# Side-chain changes in a minibinder against a bacterial CBS domain-containing protein

The target was a bacterial CBS domain-containing protein.

Target sequence: MKVVELMNKNVVTCHPSEKLNIILNKLELFKIAGMPVVDKGKLVGIISQSDILKGLKSGAIGDISVADVMTADVITVSPTESAVLVAKIMIEKHVNRIPIMDNEKLVGIVTRGDIIKAVAECG

Starting minibinder: SVSKPTRAKLMKKAMKDPETQKLLMTILQNFKAEILKAAKQGKTPEGLGPVTLAEALEAIKSVERHMEIVAKAQ

Modelled complex:
């Protein structure tokens, strides 16, 4: 099974300058727990609900931006890689979502939830 | 985008591999533990996304069936 066969091509993203309260609303609206951060068409980070909640404990939410709490060293895979590699990375690197990159273009995302649902569909 | 039936067929094929089974079970058991821990504390699980406990339990049963199939074939 290749990543392209598992990935979600409809990727919800945000900008590094966005404020955390806006991102909380976006997560709820799209029913997701995190998203890639894109600036000028380039993947620059990833942010999760856990990152936001951790950032909220540090002070005034209205002044905290995505850039302040995001993970800038984003682990990515290509759409042609094995889906097994994605599962291995999630376990070993303790990440729950992996942006899918094709020649520096963001083309999809795979989450832990996507893997769980795909396994459940097997019946 | 791959259809739901095609994805299920490809996942069944992937689950013939014992290493894939172990990785999937690790993910599933960790996820189940996170949900149960939050529920035991009277909390809503955070950072887990929209996947339910029922979906996680169904996935665990599927991996267990594939593990039994491979074990019987050896």
């Amino acid at each position: 099974m290749k990543v392209v066969e598992l990935m979600n091509k409809n990727v919800v993203t945000c900008h590094p300058s966005e404020k955390l309260n806006i991102i909380l609303n976006k997560l709820e609206l799209f029913k997701i727990a995190g998203m890639p951060v894109v600036d000028k068409g380039k993947l620059v980070g990833i942010i999760s609900q856990s990152d936001i909640l951790k950032g909220l404990k540090s002070g005034a939410i209205g002044d905290i931006s995505v850039a302040d709490v995001m993970t800038a060293d984003v682990i990515t895979v290509s759409p042609t890689e094995s889906a097994v590699l994605v599962a291995k990375i999630m376990i070993e690197k303790h990440v729950n979502r992996i942006p899918i990159m094709d020649n520096e273009k963001l083309v999809g995302i795979v989450t832990r939830g996507d893997i769980i649902k795909a396994v459940a569909e097997c019946g | 985008s791959v259809s739901k039936p095609t994805r299920a067929k490809l996942m069944k094929k992937a689950m013939k591999d014992p290493e894939t089974q172990k990785l999937l079970m690790t993910i599933l058991q960790n996820f189940k533990a996170e949900i149960l821990k939050a529920a035991k504390q009277g909390k809503t699980p955070e950072g887990l996304g929209p996947v339910t406990l029922a979906e996680a339990l169904e996935a665990i049963k599927s991996v267990e069936r594939h593990m039994e199939i491979v074990a019987k074939a050896q």

All structures and binding changes described here are computational predictions, not observations.

## 1. Positions 23 and 49

The first mutant changed binder L to A at position 23 and G to K at 49. L23, in helix 2, had rested on target K88 and I91, while loop residue G49 grazed target A33. The predicted effect was positive, making this the incumbent. The pose shifted, A23 made only light contact, and salt bridges linked binder K49 to target E28 and binder E19 to target K88. A smaller side chain may have let the helix settle differently.

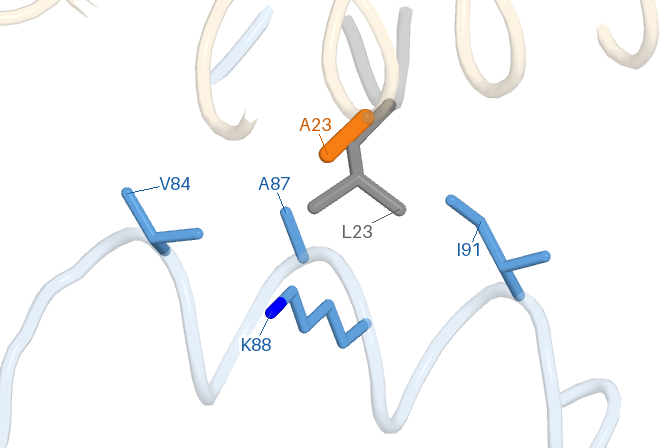
L to A at 23 near target K88 and I91, with the old side chain gray, the new orange and target residues blue. Throughout, dashed lines are the polar contacts of just the one model drawn; only those that persist from model to model count as bonds in the text.

## 2. Positions 23, 39 and 48

Next came A to L at position 23, A to M at 39 and L to G at 48. A39 had no steady target contact, whereas L48 lay against target L53. The modelled interaction got weaker. L23 regained its packing, but binder E19 lost its salt bridge and G48 scarcely reached L53; either loss could have mattered.

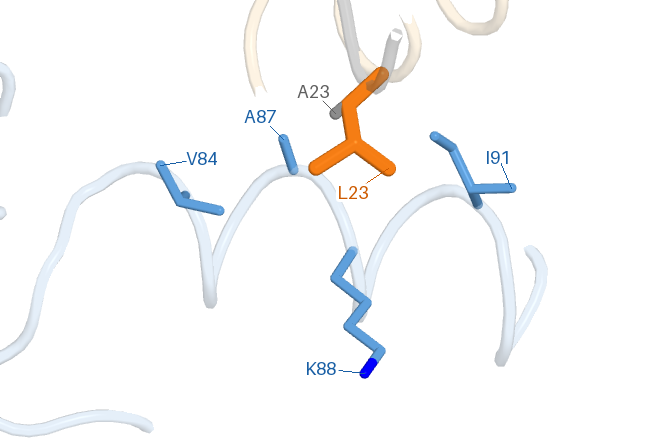
A to L at 23 near target K88 and I91.

## 3. Positions 32, 64 and 66

This mutant combined K to R at position 32, E to D at 64 and H to Y at 66. Only H66, in helix 3, had steadily touched the target, at A120. It was predicted to bind better and became the incumbent. Y66 also reached target I116, and the larger ring's hydrophobic coverage plausibly helped, although binder K49 lost its salt bridge.

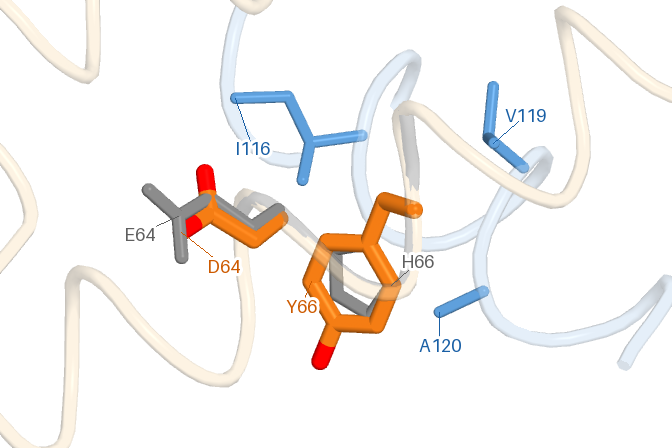
H to Y at 66 and E to D at 64, with target I116 and A120.

## 4. Positions 11, 23 and 24

The mutations were M to F at position 11, A to I at 23 and L to D at 24. M11, in helix 1, had contacted target M1, A118 and C122; A23 skimmed the target, and L24 met its V119. A large predicted loss followed, with no reliable pose. A carboxylate against valine was one likely cost, and added bulk another.

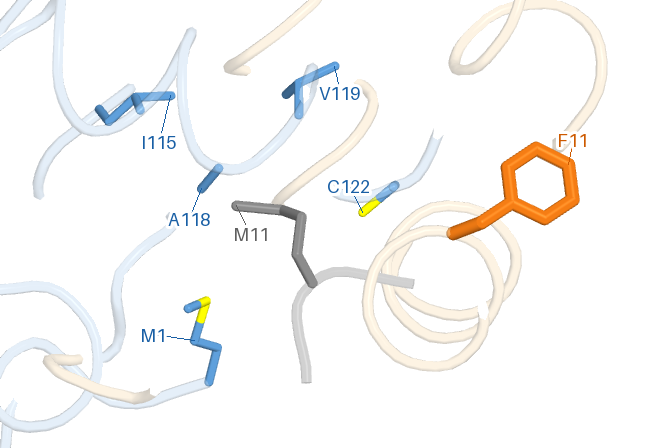
M to F at 11, overlaid on the earlier pose near target M1, A118 and C122.

## 5. Positions 29 and 31

Q to M at position 29 accompanied F to Y at 31. Q29 lacked steady contact, and F31 leaned on target R112 and I116. Predicted binding was essentially unchanged. Y31 kept the same partners, suggesting that the ring mattered more than the hydroxyl.

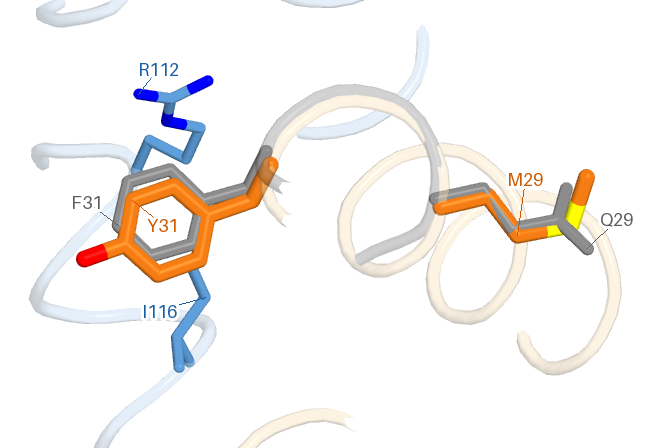
F to Y at 31 and Q to M at 29, with target R112 and I116.

## 6. Positions 7, 11 and 26

Here the mutations were R to Y at position 7, M to K at 11 and T to F at 26. R7 had formed a salt bridge with target E121, beside M11's nonpolar patch, and T26 touched target I91. The combination was computed to be strongly unfavorable, and the binder could not be placed reliably. Removing the bridge and putting charge into that patch probably both hurt.

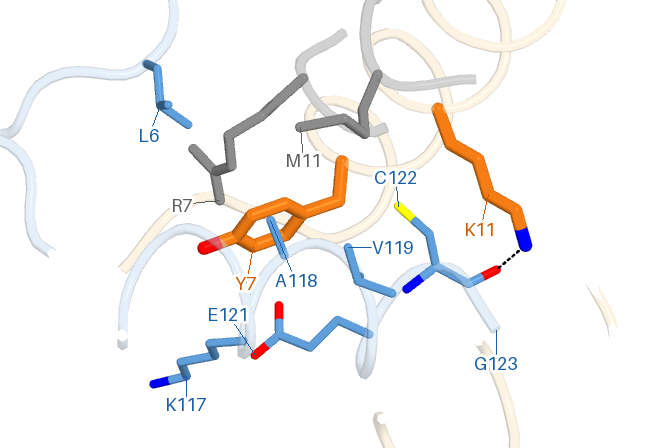
R to Y at 7 and M to K at 11, near target A118, E121 and C122.

## 7. Positions 24 and 70

L to W at position 24 was paired with V to Y at 70. Both old residues had pressed on target V119. The modelled interaction got much weaker. W24 spread onto target A83, A87 and I115, but Y70 lost steady contact and binder L10 and M15 lost packing. The rings may have been too large to share V119.

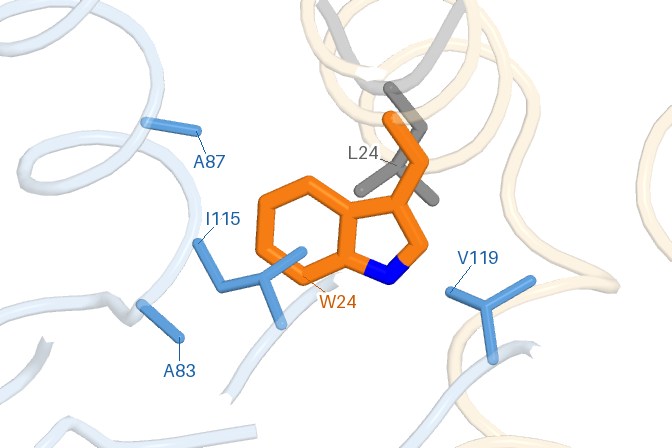
L to W at 24 among target A83, A87, I115 and V119.

## 8. Positions 28, 49 and 69

This mutant carried L to W at position 28, K to M at 49 and I to M at 69. L28 had met target I116, I69 covered target V119, C122 and G123, and K49 had no steady partner. The predicted effect was strongly negative. W28 retained I116 and M49 found target K31, I32 and A33, but M69 disengaged. Losing that anchor, or crowding at 28, may have outweighed the new packing.

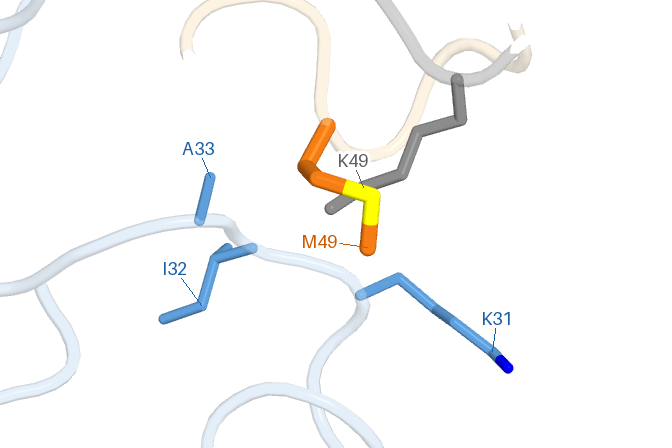
K to M at 49 near target K31, I32 and A33, with the old binder overlaid on the new pose.

## 9. Positions 15, 69 and 70

M to S at position 15 joined I to M at 69 and V to N at 70. Between them, the old residues had covered target V119, C122 and G123. The mutant was predicted to bind far worse and had no dependable pose. Polar replacements presumably stripped away hydrophobic cover.

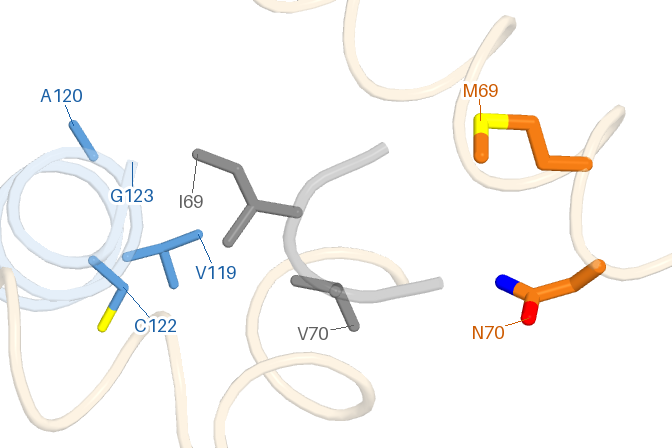
I to M at 69 and V to N at 70, overlaid on the earlier pose near target V119 and C122.

## 10. Positions 2, 19 and 46

The mutations were V to I at position 2, E to A at 19 and E to Y at 46. V2 had touched target E5; E19 and E46 formed salt bridges with target K88 and R97, respectively. The predicted effect was neutral. I2 kept its contact and Y46 settled on target Q49 and S50, so the lost bridges seemed dispensable or compensated.

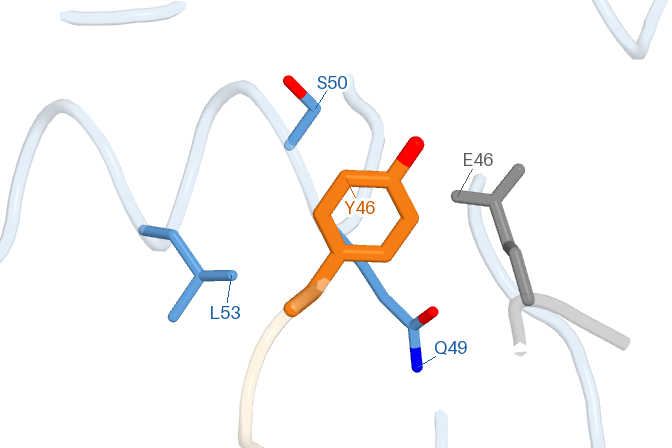
E to Y at 46 near target Q49 and S50, with the old binder overlaid on the new pose.

## 11. Positions 4, 20 and 34

K to L at position 4 came with T to I at 20 and E to L at 34. K4 had lain against target E121, T20 brushed target V84, and E34 paired with target R112. The result was a predicted loss. I20 packed more closely, but L34 hardly reached R112, so the missing salt bridge was a plausible cause.

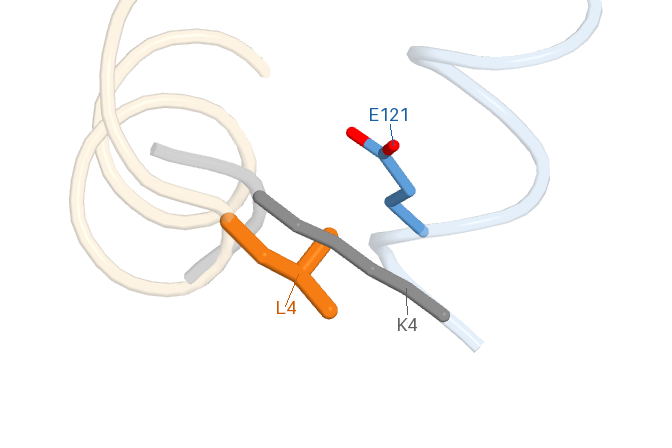
K to L at 4 beside target E121.

## 12. Positions 8, 11 and 28

This mutant introduced A to I at position 8, M to I at 11 and L to D at 28. A8 had adjoined target E121, M11 lay near target C122, and L28 met target I116. The predicted loss was large, leaving no credible pose. Aspartate likely suited I116 poorly, and branched isoleucines may have crowded helix 1.

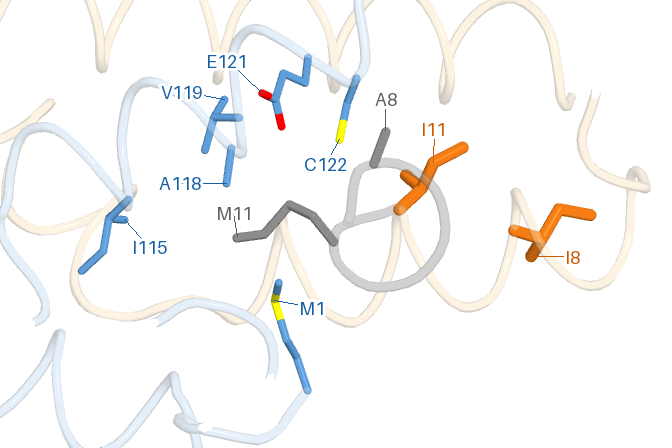
M to I at 11 and A to I at 8, overlaid on the earlier pose near target A118, E121 and C122.

## 13. Positions 24 and 31

L to A at position 24 was combined with F to Y at 31. L24 had contacted target V119, and F31 target R112 and I116. The pair was computed to be unfavorable. Y31 held its contacts, as in the neutral mutant 5, pointing to A24, which only grazed V119.

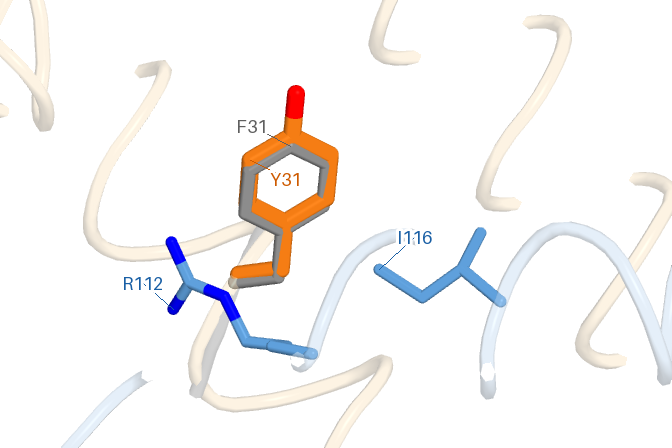
F to Y at 31 beside target R112 and I116.

## 14. Positions 1 and 28

The mutations were S to T at position 1 and L to H at 28. S1 had a backbone hydrogen bond with target M7, and L28 rested on target I116. Binding was predicted to be much worse, with no trustworthy pose. Since threonine preserves the backbone, polar histidine against I116 seemed the likelier cause.

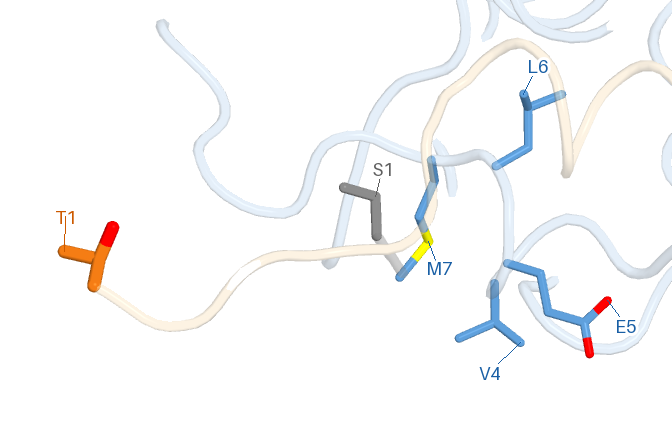
S to T at 1, overlaid on the earlier pose near target E5 and M7.

## 15. Positions 19 and 23

E to K at position 19 accompanied A to R at 23. E19 had paired with target K88, which A23 lightly touched. The predicted effect was strongly negative, and no reliable pose emerged. K88 may have repelled the new positive charges, and arginine probably lacked room.

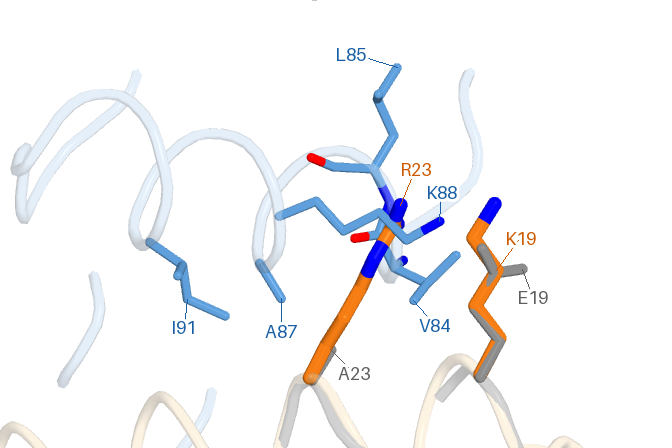
A to R at 23 and E to K at 19, overlaid on the earlier pose near target K88 and I91.

## 16. Positions 31, 37 and 44

F to Y at position 31 returned alongside K to E at 37 and T to S at 44. Only F31 had steady target partners, R112 and I116. A predicted gain made this mutant the incumbent. Y31 kept those partners, binder T20 closed on target V84, and binder E19 and E46 lost some contact. These changes did not clearly explain the gain.

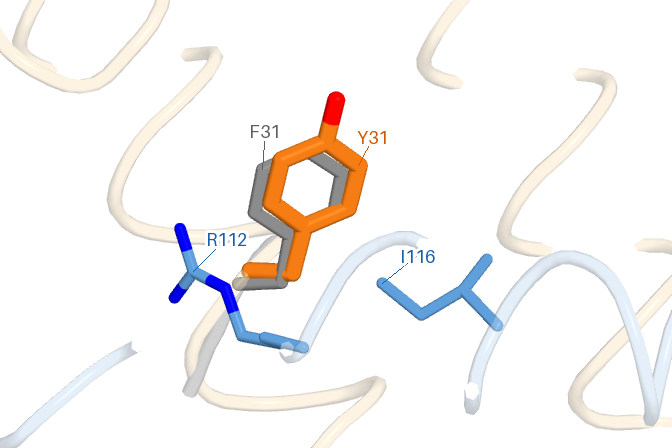
F to Y at 31 with target R112 and I116.

## 17. Positions 21, 29 and 36

This mutant had Q to A at position 21, Q to M at 29 and L to K at 36, all helix 2 sites without steady target contact. The modelled interaction stayed about the same. The replacements also remained clear of the target, which probably explained the tolerance.

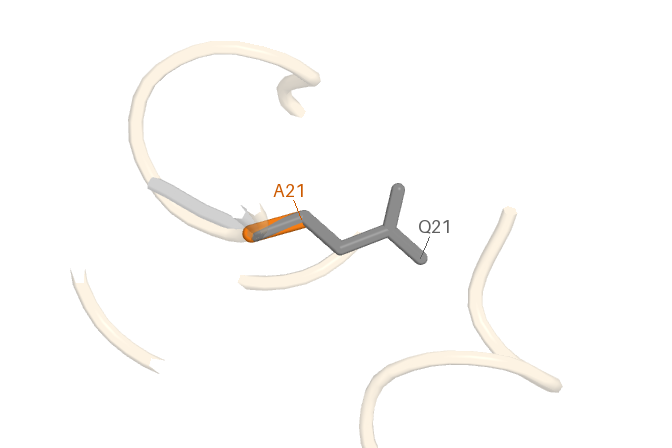
Q to A at 21, with no target residue close enough to draw.

## 18. Positions 11, 24 and 48

M to Y at position 11 joined L to H at 24 and L to E at 48. M11 had touched target M1, A118 and C122, L24 target V119, and L48 target A33. The combination was computed to be strongly unfavorable. Y11 and H24 kept those partners, but E48 disengaged and binder M15 and I27 lost packing. Bulkier or more polar groups apparently fitted this surface poorly.

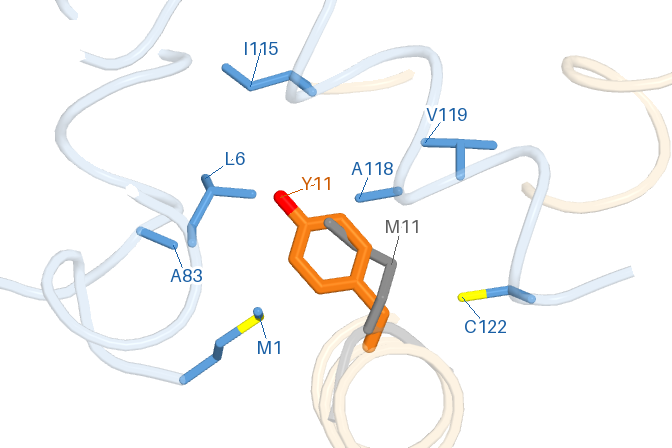
M to Y at 11 near target M1, A118 and C122.

## What the predictions favor

The best design was mutant 16, which retained the mutations of mutants 1 and 3 and was predicted to bind far better than the start.

Final sequence: SVSKPTRAKLMKKAMKDPETQKALMTILQNYRAEILEAAKQGKSPEGLKPVTLAEALEAIKSVDRYMEIVAKAQ

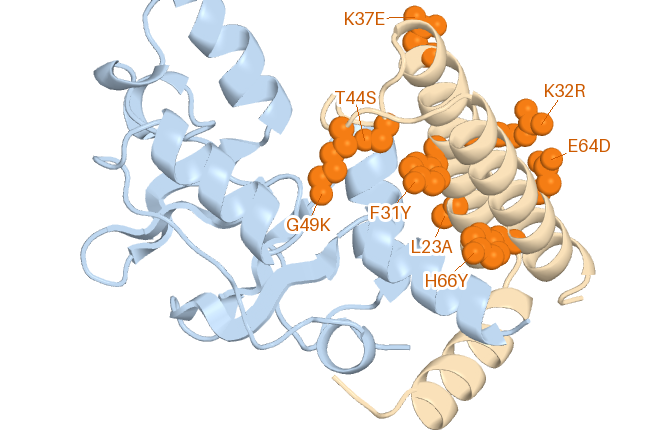
The final complex, with the target pale blue, the binder pale orange and side chains differing from the start as orange spheres.

The predictions favored hydrophobic cover over target I116 to C122, supplied by binder M11, M15, L24, I27, L28, I69 and V70, with F or Y at 31 and Y at 66. Around this core, they favored a small residue at 23, R7 facing target E121, and E34 facing target R112.

Every mutant that replaced binder M11, L24, L28, I69 or V70 was predicted to bind worse, although mutations always came in groups, leaving individual blame uncertain. On that evidence, the changes to avoid were charged, polar or oversized replacements at these aliphatic positions, shortening L24, and adding positive charge beside target K88.